Nanobody substitutions against a Bacillus DUF2513 protein

The target is a DUF2513 domain-containing protein from Bacillus, and the sequence here may be just one domain of it. The site is a mostly helical surface, and the binder is a 119-residue nanobody (VHH).

Target sequence: MELKHDCIRDLLLALEKNLGLYRALKKSEILEMESLKKYSLEDIVYTISKLKEAGYIKAKFYLGGEFLVSEITYDGHQFLDNVRDPEVWAMTKTSASKVGGASLNILKEIALTYVKQKLGLS

Starting nanobody: EVQLVESGGGVVQPGGSLRLSCAASGSTDNTSVMAWYRQAPGKQRELVALIFPSGNTDSADSVKGRFTISRVNAKDTVYLQMNSLRPEDTALYYCYMRKYYDDYSVSYWGQGTLVTVSS

Modelled complex:
Amino acid sequence: MELKHDCIRDLLLALEKNLGLYRALKKSEILEMESLKKYSLEDIVYTISKLKEAGYIKAKFYLGGEFLVSEITYDGHQFLDNVRDPEVWAMTKTSASKVGGASLNILKEIALTYVKQKLGLS
Amino acid sequence: EVQLVESGGGVVQPGGSLRLSCAASGSTDNTSVMAWYRQAPGKQRELVALIFPSGNTDSADSVKGRFTISRVNAKDTVYLQMNSLRPEDTALYYCYMRKYYDDYSVSYWGQGTLVTVSS
């Protein structure tokens, strides 16, 4: 199962927009989000699973295929800081595809490098 | 449309402190990067400090431990607390915002506020 780059960013952005202090998001709510309709259920579930594994979100999976996402973690917000910039994200994807991998750690390191370059942190 | 207005610049003795503020006008959603840049006469504009939407901050090595950037989430106002000021900190200080839209971003610059450190 391939981890789709744009699904990572689109999901985090959609979660940031729709999660609240007292409002988790269930499967049906996430699947109805316009920015996520271009992804299959399998892509969305896989991306949530990997974001949870990396500690970027808190989510639960239930028997019968239901899931609930309750928050983006501190580490998840820091990752999003780096990939939010569309120019940084475009460069990150290009570099990641050249190394044949799209692991969250690889994306994080590449994105951080481009963020520093763009904003003038040497 | 966003407009950035800086304030708090002035003349201060070496070792002194100043607090710069920058107020953003217009509708914002707290998903922007905000930063301070500075430009001394005859030099290139350089990043001083930045704050991400997450609240994570970073700063130039030359000001680490002396300058602190902070943000008031409710008003999209950013501050730069400058302590232990040195003559080399003398510059025009600019507020900067990078606002993100779905597929593009826009950069906004303030007009600048002058900080002069001299005895």
């Amino acid at each position: 199962m391939e981890l789709k780059h744009d699904c990572i960013r689109d999901l985090l952005l959609a979660l940031e927009k729709n999660l609240g202090l007292y409002r988790a998001l269930k499967k049906s709510e996430i699947l109805e989000m316009e920015s996520l309709k271009k992804y299959s259920l399998e892509d969305i579930v896989y991306t949530i699973s990997k974001l949870k594994e990396a500690g970027y979100i808190k989510a639960k999976f239930y028997l019968g295929g239901e899931f609930l996402v309750s928050e983006i973690t501190y580490d998840g917000h820091q990752f999003l800081d780096n990939v939010r910039d569309p120019e940084v994200w475009a460069m990150t994807k290009t570099s990641a595809s050249k190394v044949g991998g799209a692991s969250l750690n690889i994306l994080k390191e590449i994105a951080l490098t481009y963020v520093k370059q763009k904003l003038g942190l040497s | 449309e966003v407009q950035l207005v800086e304030s708090g610049g002035g003349v201060v003795q070496p070792g002194g402190s100043l607090r710069l503020s920058c107020a953003a006008s217009g509708s914002t959603d707290n998903t922007s990067v905000m930063a301070w840049y500075r430009q001394a006469p005859g030099k290139q504009r350089e990043l001083v400090a930045l704050i991400f939407p997450s609240g994570n901050t970073d700063s130039a090595d030359s000001v680490k431990g002396r300058f602190t950037i902070s943000r008031v989430n409710a008003k999209d106002t950013v501050y730069l607390q400058m302590n232990s000021l040195r003559p080399e900190d003398t510059a025009l200080y600019y507020c900067y915002m990078r606002k993100y839209y779905d597929d593009y971003s826009v950069s906004y610059w303030g007009q600048g506020t002058l900080v002069t450190v001299s005895s």

Numbering runs sequentially along each chain, with no antibody scheme. Every structure and binding outcome below is computed, and none comes from an experiment.

The site has a polar stretch, roughly target Y74 to E87, and a greasier one from V115 to L121 that includes the charged K118. At the start, binder Y37, L47, L50 and D58 cover target L119 to L121. In CDR2, F52 lies against target D81, V115 and L119, P53 meets R84, and S54 reaches D81. CDR3 contributes R98 and Y100 near target D85. Each variant is compared with the baseline, the best design so far.

1. S to K at position 105 makes predicted binding much weaker. This CDR3 serine only grazes target D85 and P86, and with lysine the nanobody cannot be placed reliably. Nearby acids might seem to invite a positive charge, but target K118 is also close, and a long side chain may not fit. The substitution is dropped.

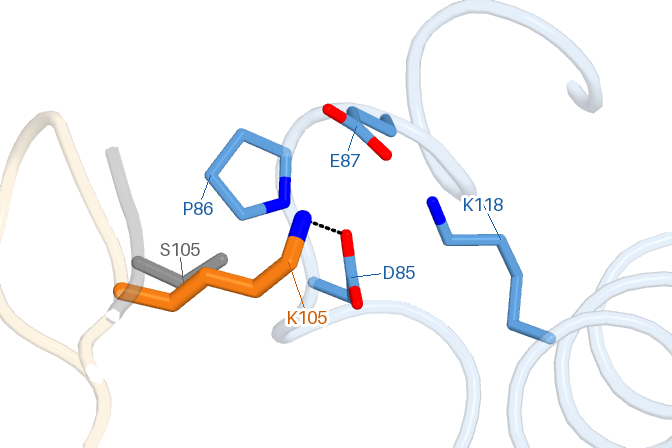
S to K at position 105 near target D85, P86, E87 and K118, with the old side chain gray, the new one orange and target residues blue. Throughout, dashed lines are the polar contacts of just the one model drawn; the description keeps to bonds found in a majority of the models.

2. S to E at position 54 is expected to hurt badly. The serine rests against target H77 and hydrogen bonds to D81 through both side chain and backbone. The variant has no dependable binding mode, plausibly because glutamate is larger, cannot donate the hydroxyl's hydrogen bond and brings negative charge up to an aspartate. Serine stays.

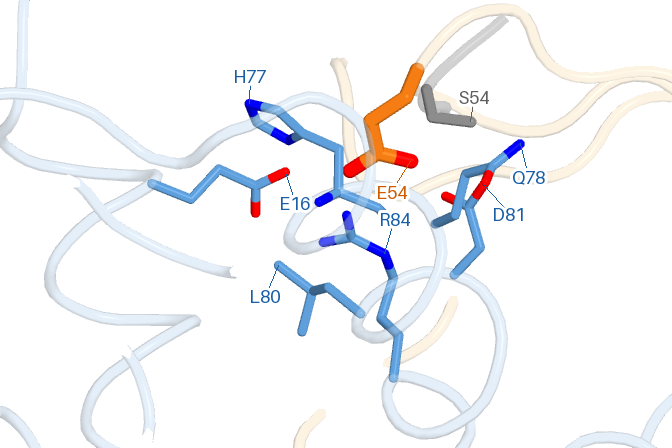
S to E at position 54, laid onto the earlier design's pose, with target H77, Q78, D81 and R84.

3. R to L at position 98, together with D to S at position 102, gives stronger predicted binding. Binder R98 forms salt bridges with target D85 and E87, but also presses against the like-charged K118. Leucine gives up both the attraction and the repulsion, and just brushes D85, K118 and L119. Position 102 stays peripheral, near target R9 and now P86, while binder T31 gains contact with R84. Relief of the repulsion may contribute, though neither substitution is tested alone. Both enter the baseline.

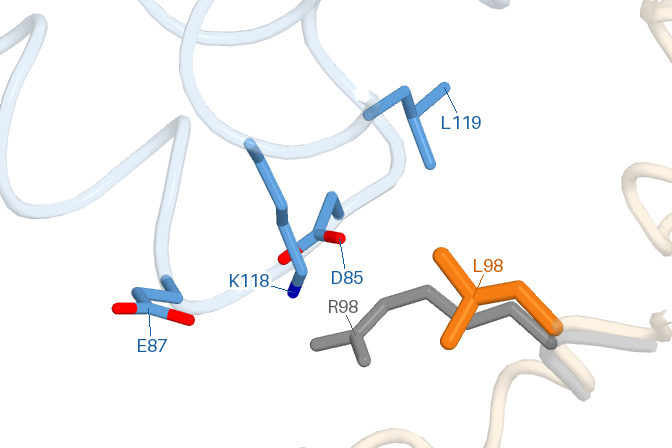
R to L at position 98, with target D85, E87, K118 and L119.

4. With T to R at position 31 and S to D at position 105, predicted binding falls sharply. In the baseline, T31 of CDR1 leans on target R84, and S105 is at the fringe of D85 and K118. The variant yields no trustworthy complex. Each substitution could put like charges together, at R84 and D85 respectively, but this pair cannot show which is responsible. Neither is kept.

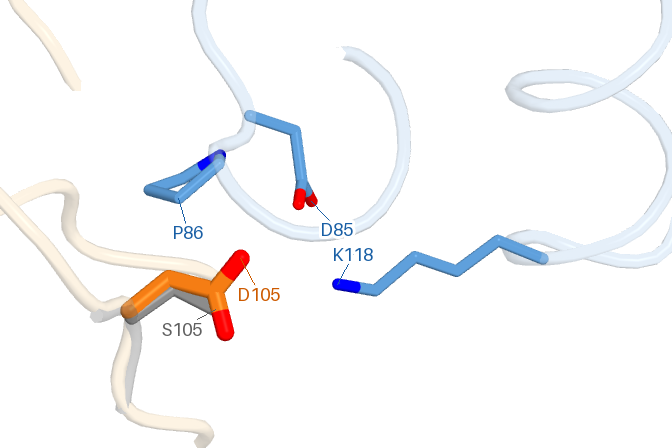
S to D at position 105, laid onto the earlier design's pose, with target D85, P86 and K118.

5. Y to N at position 100 is expected to hurt a great deal. The tyrosine lies against target R84 and D85, whereas with asparagine the nanobody's placement becomes uncertain. A small amide probably cannot replace the broad face that a ring offers those side chains, however polar they are. The baseline stands.

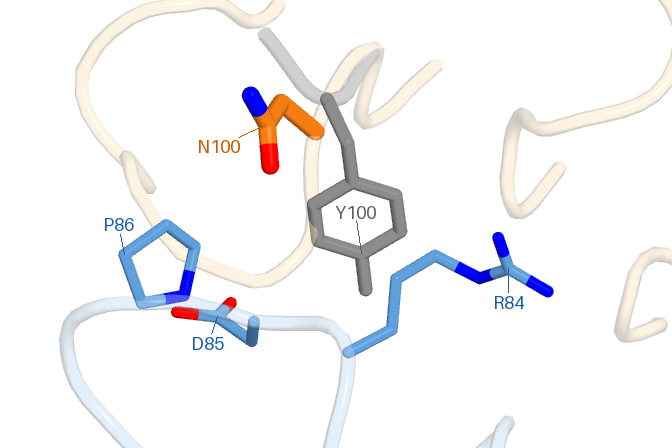
Y to N at position 100, laid onto the earlier design's pose, with target R84, D85 and P86.

6. For S to N at position 54, predicted binding is far weaker. No reliable arrangement emerges to replace the serine's contacts with target H77 and D81. Asparagine is neutral and can donate hydrogen bonds, so charge alone does not account for this position's sensitivity. Size and geometry probably matter too, and serine is retained.

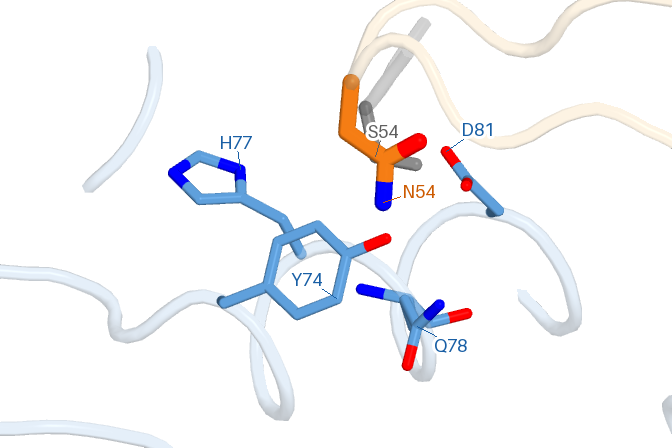
S to N at position 54, laid onto the earlier design's pose, with target Y74, H77, Q78 and D81.

7. Combining N to F at position 56 with Y to P at position 100 weakens predicted binding severely. Binder N56 only skims target Y74, Q78 and D81, while Y100 covers R84 and D85, and the variant has no credible docked position. Proline removes the aromatic ring and constrains the CDR3 backbone, which makes it a suspect, but the phenylalanine's share is unknown. Both are discarded.

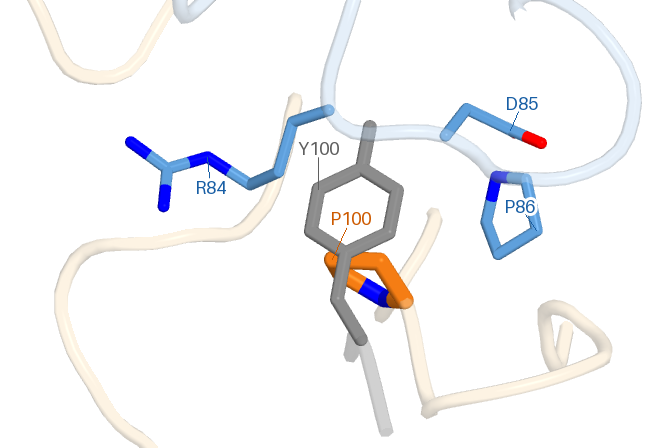
Y to P at position 100, with target R84, D85 and P86.

8. N to S at position 56 leaves predicted binding about the same. Serine turns the asparagine's light contacts into hydrogen bonds with target Y74 and Q78. New hydrogen bonds need not be a net gain, perhaps because they replace similar ones to water. The baseline keeps asparagine.

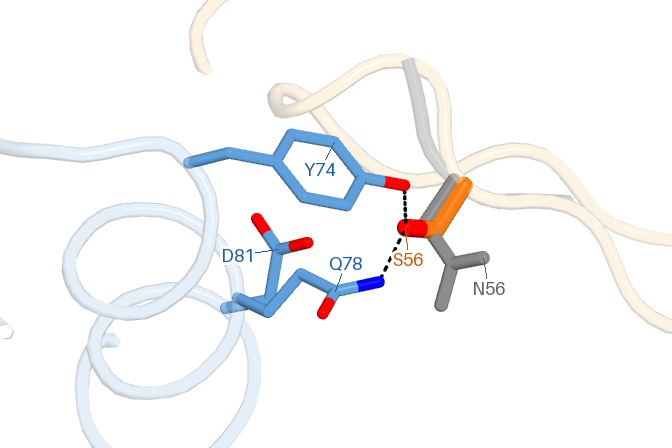
N to S at position 56, with target Y74, Q78 and D81.

9. N to R at position 56 is expected to help. Where asparagine makes only glancing contact, arginine lies along target Q78 and hydrogen bonds to N82. A long side chain with a polar tip seems to suit this amide-rich patch, supplying both surface contact and a donor. R56 joins the baseline.

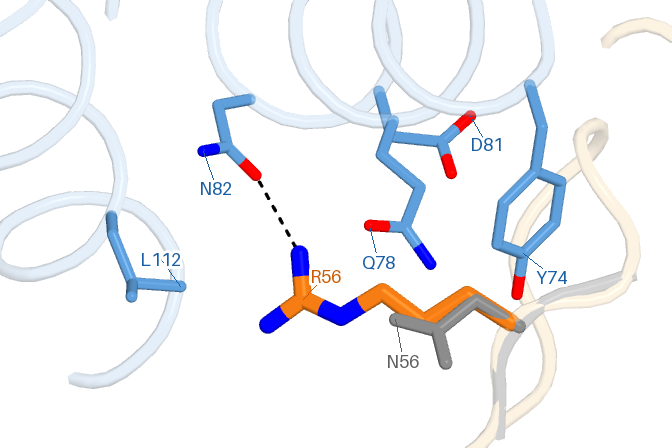
N to R at position 56, with target Y74, Q78, D81, N82 and L112.

10. On its own, S to D at position 105 makes predicted binding much weaker. The serine's faint contacts give way to a salt bridge with target K118, but the aspartate also sits close to D85 and E87. That repulsion likely outweighs the bridge. Since lysine also fares poorly, this mixed-charge spot appears to prefer something small and neutral. Serine remains.

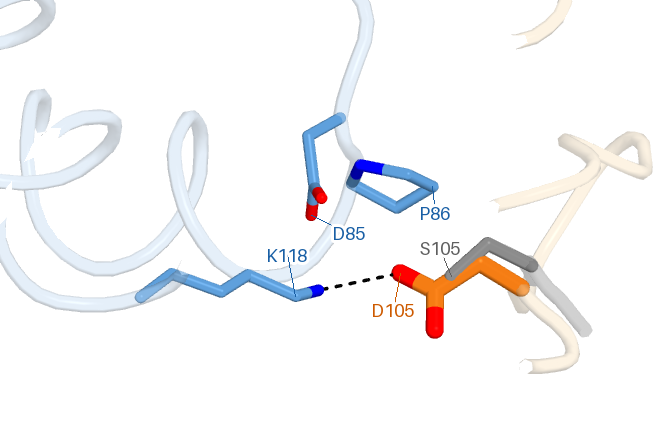
S to D at position 105, with target D85, P86 and K118.

11. Y to L at position 100 plus Y to L at position 104 is expected to hurt. The nanobody adopts a different pose. Position 100 leaves target R84 and D85 for T113 and Y114, with a backbone hydrogen bond to Q117, and position 104 moves from the edge of P86 to the edge of Y114. Losing the ring at 100 may unseat CDR3, but the two effects cannot be separated. The pair is rejected.

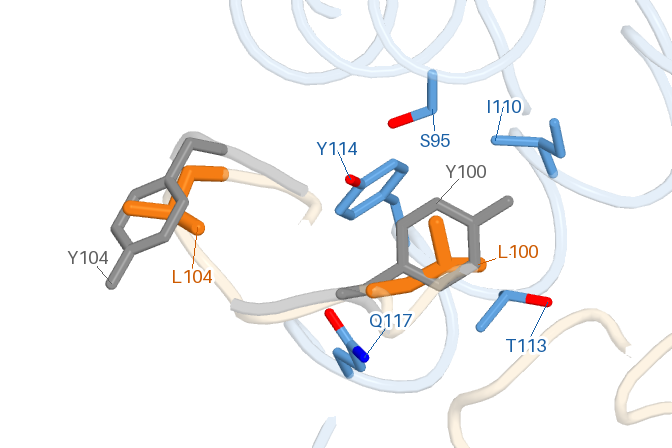
Y to L at positions 100 and 104, with the old binder laid onto the new pose, near target I110, T113, Y114 and Q117.

12. Predicted binding weakens with R to Y at position 56. The arginine's close contact with target Q78 and its hydrogen bond to N82 are lost, and tyrosine merely grazes Y74, Q78 and D81. The rigid ring apparently cannot bring its hydroxyl to a partner, so arginine stays.

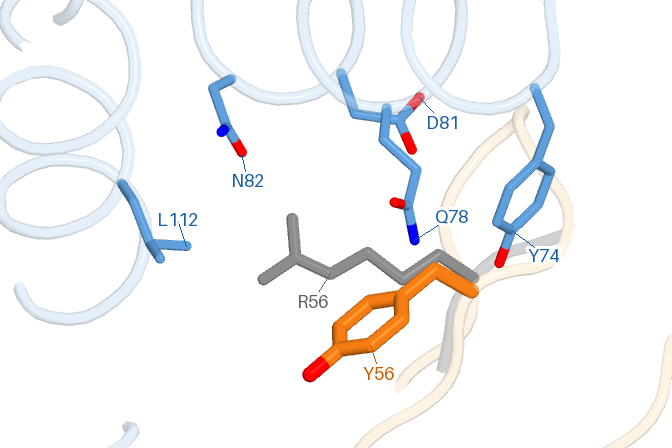
R to Y at position 56, with target Y74, Q78, D81 and N82.

13. R to M at position 56 is expected to hurt. Methionine still lies against target Q78 but makes no hydrogen bond to N82. This suggests that length and flexibility are not enough, and that the arginine's polar end contributes. The baseline is unchanged.

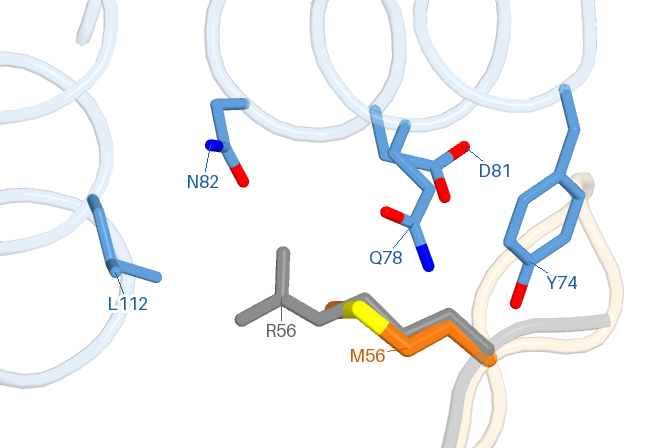
R to M at position 56, with target Y74, Q78, D81 and N82.

14. Y to F at position 100 strengthens predicted binding. The ring still rests on target R84 and D85, so the hydroxyl appears dispensable. Nearby, binder L98 now sits firmly against target K118, and binder S105 hydrogen bonds to the same lysine. The gain may come from CDR3 settling more closely, since the contacts at position 100 itself do not explain it. F100 is carried forward.

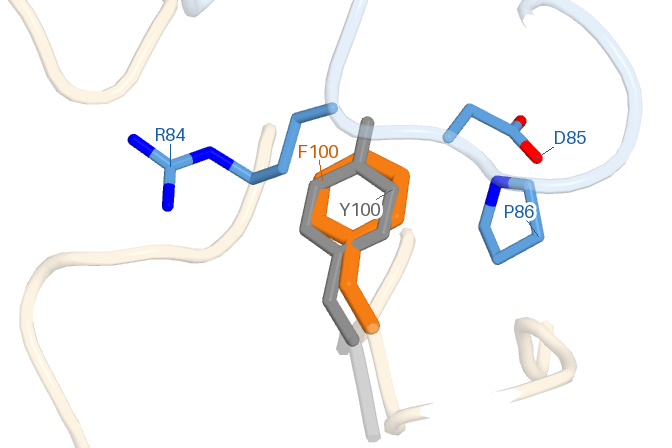
Y to F at position 100, with target R84, D85 and P86.

15. F to P at position 52 brings a large drop in predicted binding. The phenylalanine spans target D81 and V115, linking the two stretches of the site. With proline the pose changes, and the residue meets E109 instead. Lost bulk and an altered CDR2 backbone could both be involved. Phenylalanine is kept.

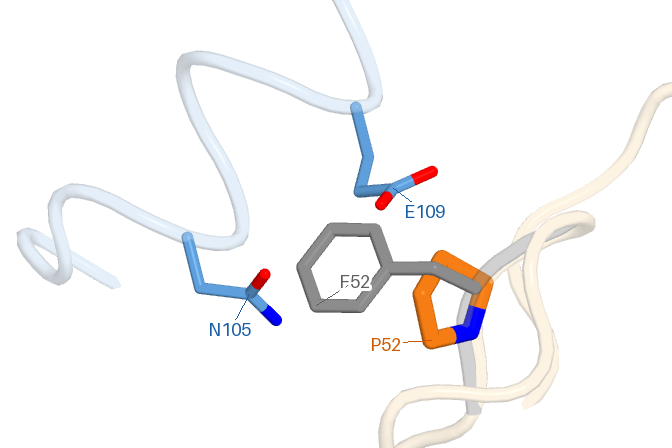
F to P at position 52, with the old binder laid onto the new pose, near target N105 and E109.

16. R to T at position 56 is expected to make little difference. Threonine trades the arginine's contacts with target Q78 and N82 for hydrogen bonds to Y74 and Q78, suggesting a second way to satisfy this patch. Serine makes the same bonds yet only matches asparagine in an earlier baseline, and the contacts do not explain that difference. R56 stays.

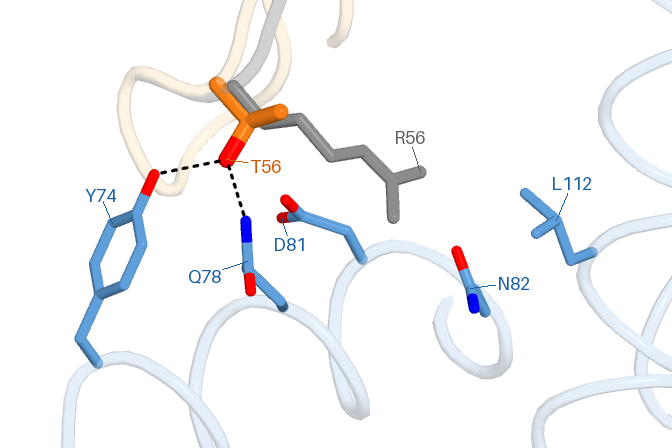
R to T at position 56, with target Y74, Q78, D81 and N82.

17. S to N at position 54, now in the baseline carrying R56 and F100, leaves predicted binding far weaker. Asparagine touches target D81 and keeps the backbone hydrogen bond, but the side-chain bond and the H77 contact disappear. Binder P53 also shifts from target R84 to D81. The larger residue seems to displace this part of CDR2, and serine is retained.

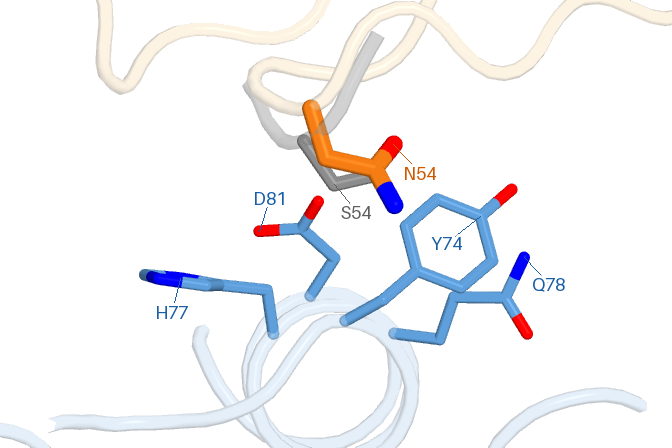
S to N at position 54, with target Y74, H77, Q78 and D81.

18. With S to T at position 102, predicted binding is essentially unchanged. Serine only brushes target P86, and threonine is similarly loose against R9 and P86. An added methyl group probably has little to touch at this edge of the interface. The baseline keeps serine.

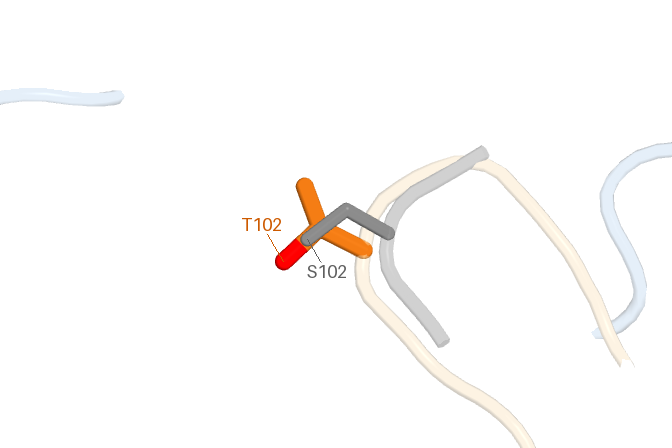
S to T at position 102, with no target residue close enough to be drawn.

The best design overall is variant 14, which carries N to R at position 56, R to L at position 98, Y to F at position 100 and D to S at position 102. Its predicted binding is far stronger than the starting nanobody's, and its interface is modelled with confidence.

Final nanobody: EVQLVESGGGVVQPGGSLRLSCAASGSTDNTSVMAWYRQAPGKQRELVALIFPSGRTDSADSVKGRFTISRVNAKDTVYLQMNSLRPEDTALYYCYMLKFYSDYSVSYWGQGTLVTVSS

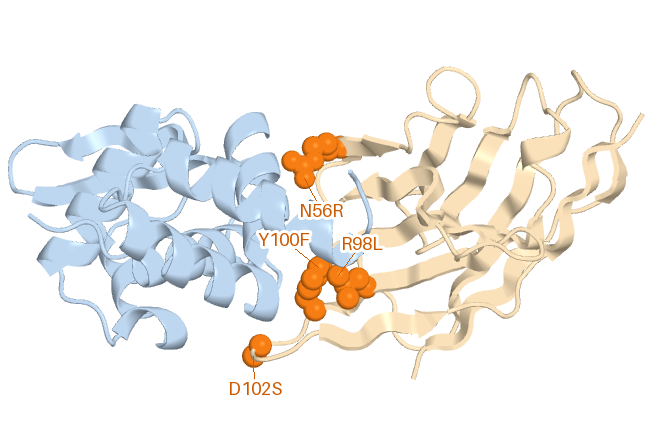
The whole final complex, with the target pale blue, the binder pale orange and side chains that differ from the start as orange spheres.

Against this target, the predictions favor a small hydroxyl at binder position 54 for target D81, and aromatic rings on either side: F52 against D81 and V115, and position 100 against R84 and D85, where phenylalanine beats tyrosine. At position 56 they favor arginine or threonine, which hydrogen bond within the Y74, Q78 and N82 patch, over tyrosine or methionine.

Around target K118, the favored design is uncharged, with serine at 105 and leucine at 98, although that leucine is only tested alongside serine at 102. Position 102 accepts serine or threonine. Binder Y37, L47, L50, D58 and Y96 cover target L119 to L121, and T31 and P53 meet R84, but none is varied alone, so their preferences remain open.

The predictions argue against enlarging position 54, putting proline at 52, removing the ring at 100, or placing either charge at 105. With target D85, E87 and K118 so close together, a salt bridge to one can come with repulsion from another.